Client: A helical proline sits amid the site this antibody Fv covers on a bacterial DUF302 domain-containing protein.

The target is: MELGIGTTLTADFDDAVARTRAALQEQGFGVLTEIDLQTTLKEKIGADLDRYLILGACNPGLANRAVGADPQIGLLLPCNVVVRSEGSSAVVVEAMNPQLMVEVTGNPELAAVAEEAAGLLRAAVGSLTS

The starting design is: VH: QVQLQESGPGLVKPSETLSLTCTVSGFSSRIDLWHWVRQAPGKGLEWLGVISAKGKTFYNTPFTSRLTISVDTSKNQFSLKLSSVTAADTAVYYCARSKGTYLLHWGQGTLVTVSS VL: EIVLTQSPDFQSVTPKEKVTITCRASQSVKDLLHWYQQKPDQSPKLLIKHASELLSGIPSRFSGSGSGTDFTLTINSLEAEDAATYYCQQGSSDLYTFGQGTKLEIK

What surrounds that proline?

Consultant: It is P108, with a loop containing G106 just before it and the helical glutamates E103, E109, E115 and E116 on either side. Target residues go unprefixed, while H: and L: mark the binder's heavy and light chains, each numbered sequentially. The structures and binding effects are all computational estimates, which only experiments could confirm.

Client: The first mutant has L to P at position H:104 and D to K at position L:94. What happens?

Consultant: H:L104, in CDR-H3, has no lasting target contact, while L:D94, in CDR-L3, rests against the like-charged E109. Predicted affinity is about the same, so the start remains the running best. The lysine touches E109 without a salt bridge, the new proline makes no steady contact, and H:F58 picks up P108. Removing a repulsion ought to help, and the contacts leave the flat result unexplained.

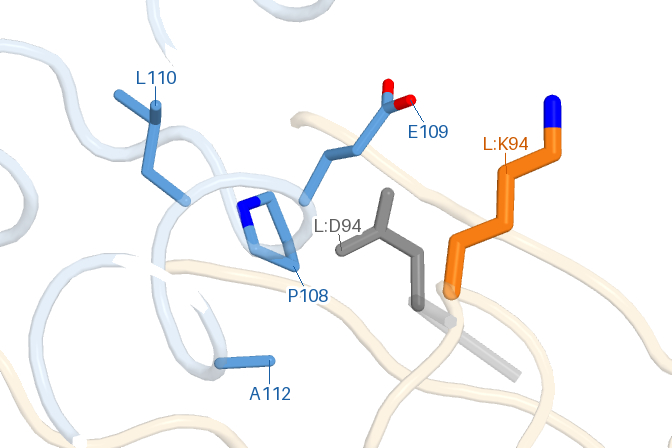
D to K at position L:94 beside P108 and E109, with the old side chain gray, the new one orange and target residues blue. Each close-up shows one of several predicted models, with close polar atoms joined by dashes; the discussion ignores those that don't recur across predictions.

Client: What about S to R at position H:52?

Consultant: This CDR-H2 serine lies against G106 and hydrogen-bonds to its backbone. The change brings a large predicted loss. The mutant cannot be placed reliably on the target, so its contacts are unknown, but arginine is probably too long for a spot so near the target's main chain.

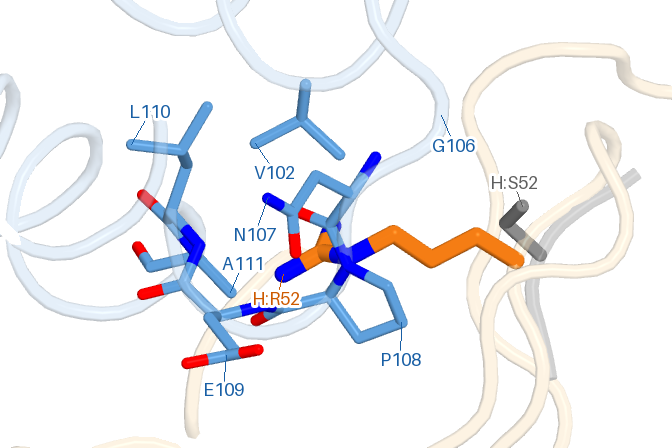
S to R at position H:52, laid onto the earlier design's pose near G106, N107 and P108.

Client: And S to Y at position H:52?

Consultant: That trades the same serine at G106 for a hydroxyl on an aromatic ring. Predicted binding is far weaker, with no dependable model of the complex. A hydroxyl alone seems insufficient; it presumably needs a short side chain to sit at hydrogen-bonding distance.

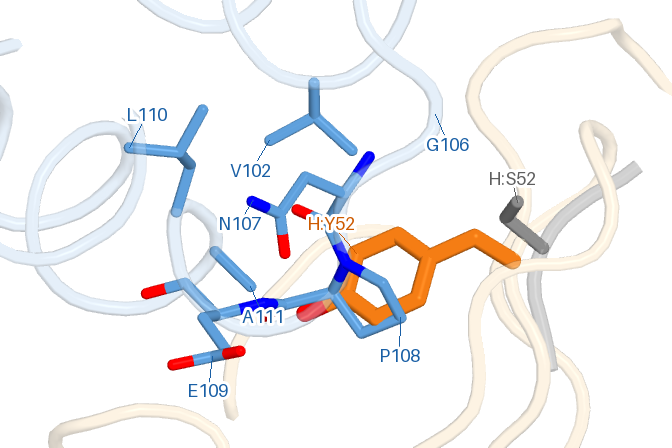
S to Y at position H:52, overlaid on the earlier pose beside G106, N107 and P108.

Client: How does L to K at position H:33 fare with S to D at position H:52?

Consultant: H:L33, in CDR-H1, leans on P108, close to where the serine meets G106. The pair is predicted to impair binding severely, and the geometry is uncertain. Lysine may bury a charge against the nonpolar proline, and aspartate normally cannot donate a hydrogen bond as serine does. Either could be responsible.

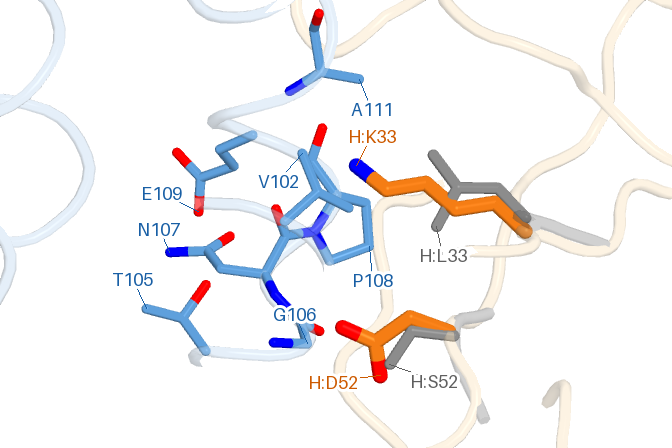
L to K at position H:33 and S to D at position H:52, overlaid on the earlier pose near G106 and P108.

Client: Suppose it is L to Y at position H:33, with K to T at position H:56?

Consultant: The leucine covers P108, and H:K56, in CDR-H2, runs along G106 and N107. Predicted affinity is much lower. Lacking a trustworthy structure, I can only infer that tyrosine crowds the proline, that threonine falls short of the loop, or both.

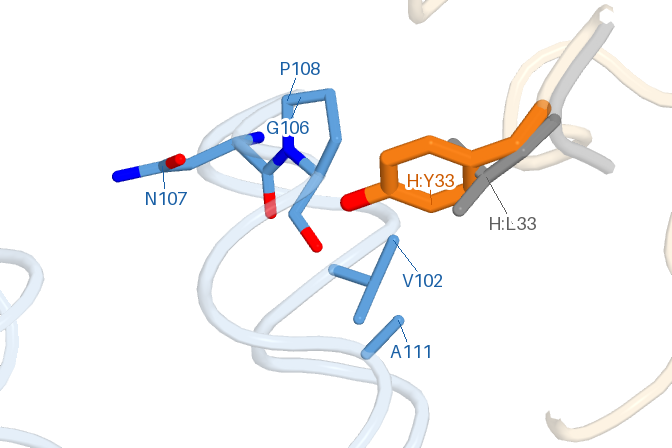
L to Y at position H:33, placed on the earlier pose beside V102, P108 and A111.

Client: What of S to F at position H:52 plus K to Q at position H:54?

Consultant: Both original CDR-H2 residues touch G106, and both hydrogen-bond to backbone, the serine at G106 and the lysine at V104. The predicted loss is large, and no clear binding mode emerges. Phenylalanine is bulky and lacks a hydroxyl, which fits the other H:52 results, though the glutamine's share is unknown.

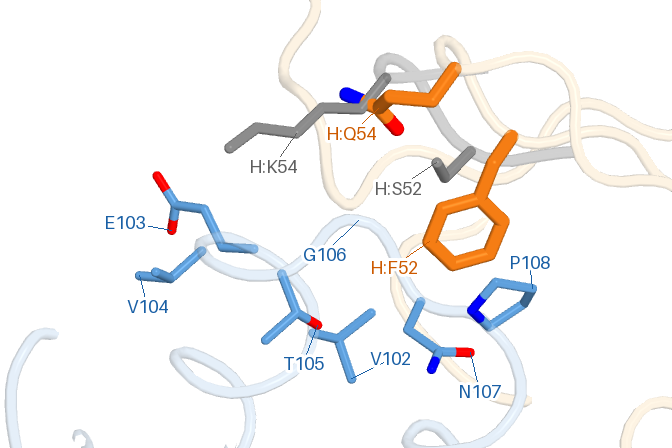
S to F at position H:52 and K to Q at position H:54, with V104, T105 and G106.

Client: What does G to K at position H:100 do?

Consultant: This CDR-H3 glycine only grazes A111 and E115. Predicted binding is much weaker, and the mutant's placement is unsettled. Despite the nearby glutamate, there may be no room for lysine, or the loop may need a backbone shape that favors glycine.

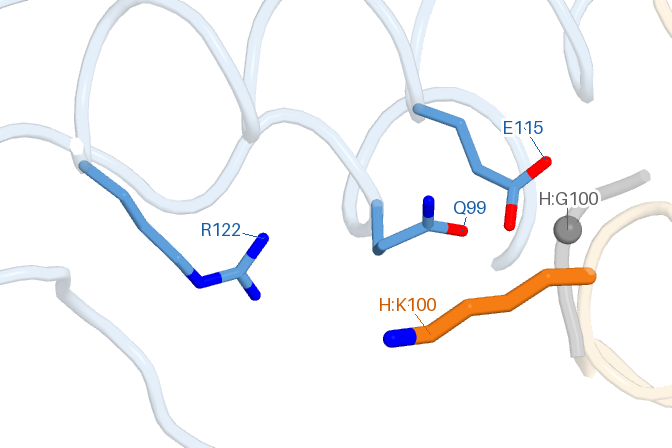
G to K at position H:100, near Q99, E115 and R122.

Client: How about I to L at position H:31 with K to R at position H:54?

Consultant: H:I31, in CDR-H1, contacts M1, Q99 and E103, while H:K54 holds the V104 backbone and touches G106. Predicted affinity is lower. Both changes are conservative, and the modelled complex is too uncertain to show which matters or why.

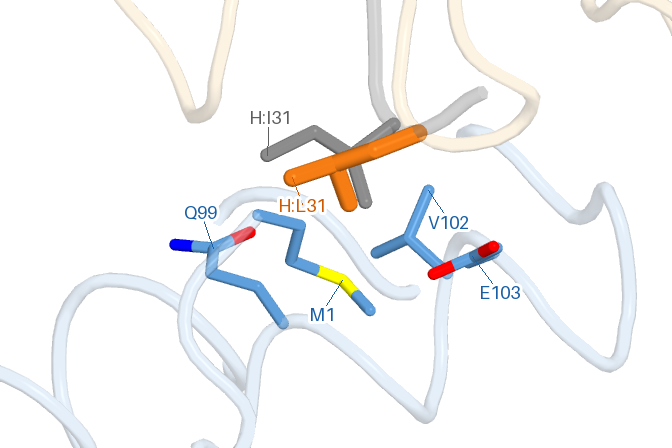
I to L at position H:31, among M1, Q99 and E103.

Client: And G to N at position H:100?

Consultant: Here a modest, neutral side chain replaces the glycine that skims A111 and E115. It is predicted to impair binding greatly, leaving no reliable contacts to read. Since asparagine and lysine fare alike, limited space or loop conformation is a likelier cause than charge.

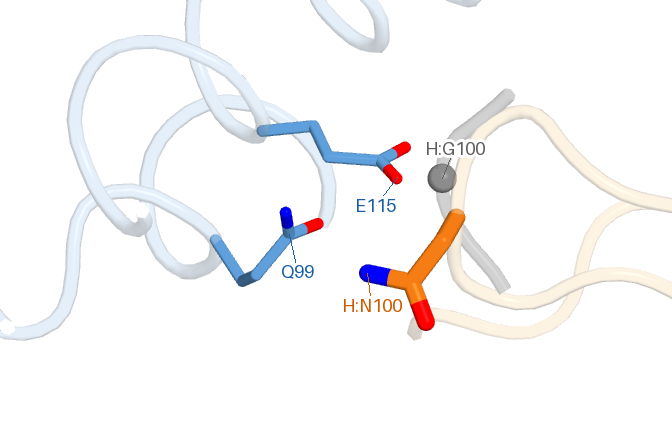
G to N at position H:100, near Q99 and E115.

Client: What follows from L to V at position H:33 and F to L at position H:58?

Consultant: H:L33 meets P108, and H:F58, in CDR-H2, lies against E109. There is a predicted loss, so the start is still the running best. The new arrangement is unclear. Shrinking both nonpolar side chains may loosen the fit around the proline, but neither can be blamed individually.

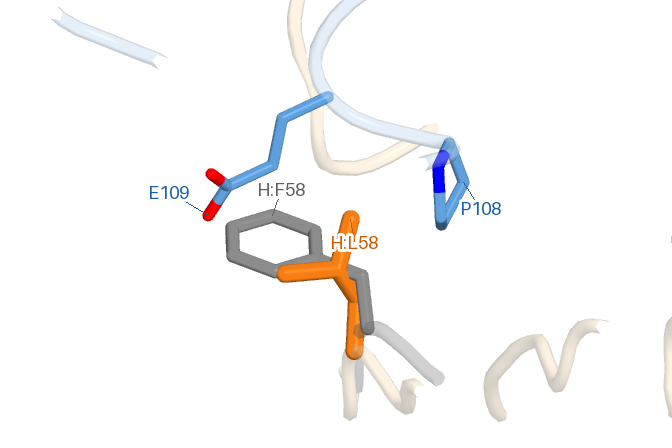
F to L at position H:58, beside P108 and E109.

Client: What about S to Y at position L:92 together with D to K at position L:94?

Consultant: In CDR-L3, the serine just brushes R65 and A112, and the aspartate faces E109. Predicted binding is stronger, and this mutant becomes the running best. L:Y92 settles against R65 and E116, while L:K94 forms a salt bridge with E109. Added surface and complementary charge plausibly both help. The lysine's earlier appearance came with a different partner change, so neither effect is isolated.

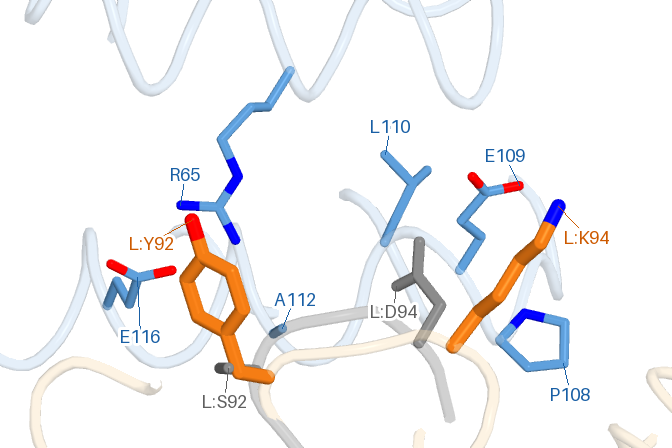
S to Y at position L:92 and D to K at position L:94, with R65, E109 and E116.

Client: On that background, how does F to V at position H:58 do?

Consultant: The phenylalanine now spans P108 and E109. Predicted affinity is higher, so valine joins the running best. It keeps the P108 contact and leaves E109, while H:S52 loses a contact it has with P108 in the preceding design. Lost contacts hardly explain a gain, though a compact group may cover the proline without crowding the glutamate.

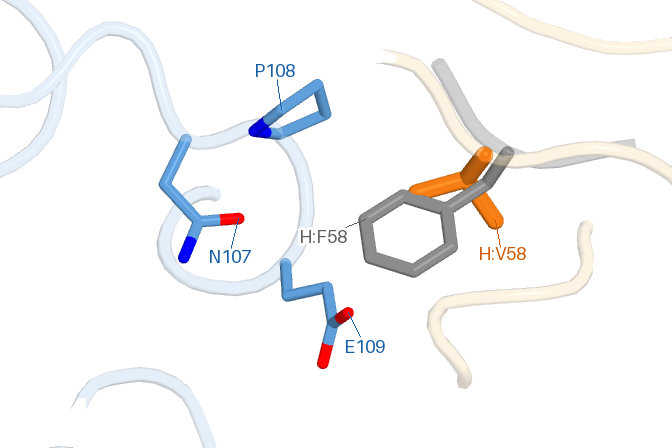
F to V at position H:58, beside N107, P108 and E109.

Client: What happens with T to R at position H:101 and Y to H at position L:92?

Consultant: H:T101, in CDR-H3, nestles against A111, A112 and E115, hydrogen-bonding to E115 through both backbone and side chain. L:Y92 touches R65 and E116. Predicted binding is far weaker, and neither change is kept. No convincing complex emerges; arginine may not fit threonine's snug place, and histidine may offer less surface than tyrosine.

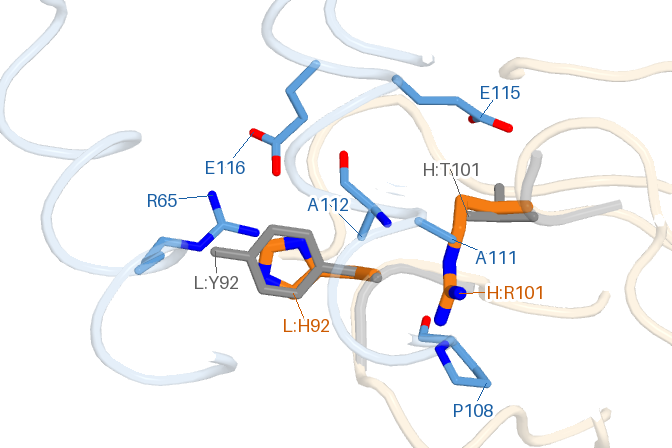
T to R at position H:101 and Y to H at position L:92, overlaid on the earlier pose with R65, A112 and E115.

Client: And I to A at position H:31 with K to R at position H:56?

Consultant: In the running best, the isoleucine touches M1 and E103, while the lysine lines G106 and N107 and hydrogen-bonds to the T105 backbone. The pair is predicted to improve binding, and both are carried forward. H:R56 retains those contacts and adds a salt bridge to D70. H:A31 touches only E103, and H:R30 loses a salt bridge to that glutamate. Reaching D70 is a plausible cause, but the alanine could also contribute.

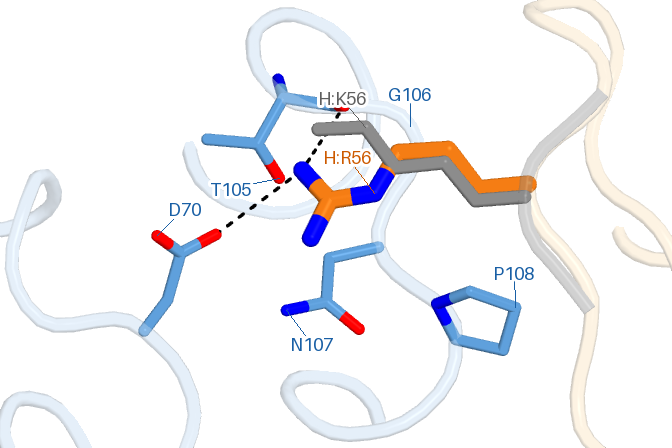
K to R at position H:56, with D70, T105, G106 and N107.

Client: How does L to Y at position L:32 fare?

Consultant: This CDR-L1 leucine sits across A112, E115 and E116. Predicted affinity is lower, so leucine stays. Tyrosine still touches both glutamates and gains hydrogen bonds to the side chain and backbone of E116, but gives up A112. Those bonds compete with water and may not repay the lost nonpolar fit.

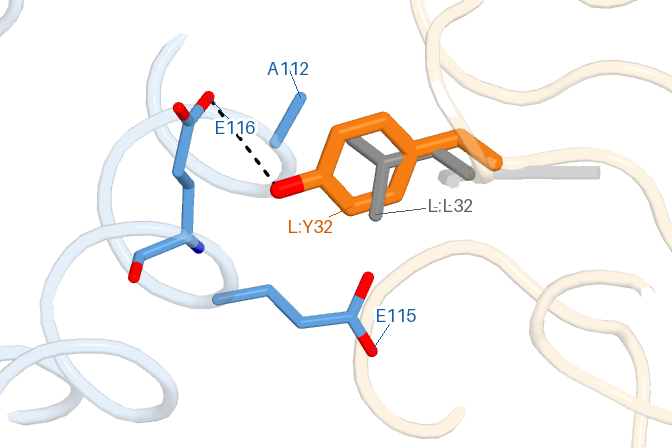
L to Y at position L:32, beside A112, E115 and E116.

Client: What about V to F at position H:50 with Y to D at position L:92?

Consultant: H:V50, in CDR-H2, abuts P108, and the tyrosine now rests on R65. The result is a large predicted loss, and the running best stands. The bound structure is doubtful, but phenylalanine may overfill the space by the proline, while aspartate removes a ring and puts negative charge near E116.

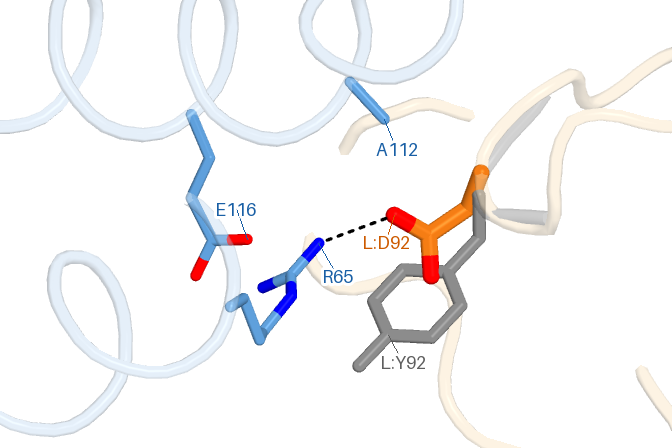
Y to D at position L:92, near R65, A112 and E116.

Client: Which design comes out best overall?

Consultant: The one carrying H:A31, H:R56, H:V58, L:Y92 and L:K94. Its predicted binding is far stronger than the start's, and its interface is modelled with confidence.

Its sequence is: VH: QVQLQESGPGLVKPSETLSLTCTVSGFSSRADLWHWVRQAPGKGLEWLGVISAKGRTVYNTPFTSRLTISVDTSKNQFSLKLSSVTAADTAVYYCARSKGTYLLHWGQGTLVTVSS VL: EIVLTQSPDFQSVTPKEKVTITCRASQSVKDLLHWYQQKPDQSPKLLIKHASELLSGIPSRFSGSGSGTDFTLTINSLEAEDAATYYCQQGYSKLYTFGQGTKLEIK

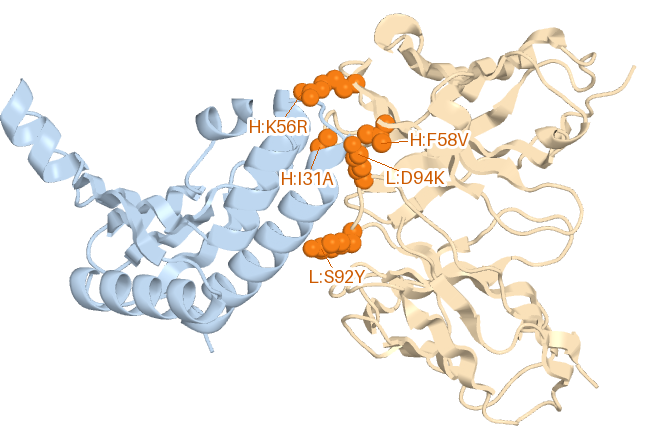
The whole final complex, with the target pale blue, the binder pale orange and side chains that differ from the start as orange spheres.

Client: So what does this target want from a binder?

Consultant: The predictions favor moderately sized aliphatic side chains around P108, supplied by H:L33, H:V50 and H:V58, and another, L:L32, over A112. They favor hydrogen bonds to the backbone of V104, T105 and G106, from H:K54, H:R56 and the small H:S52, and to E115, from H:T101 and L:H50. Positive charges suit places where they reach a particular acid: H:R56 with D70, L:K94 with E109 and L:K30 with E116. The aromatic L:Y92 covers R65.

They argue against replacing H:G100, enlarging H:S52 or putting tyrosine at L:32. More tentatively, since the evidence comes from paired changes, they disfavor added charge or bulk against P108, a long side chain at H:101, and acidic residues at L:92 or L:94.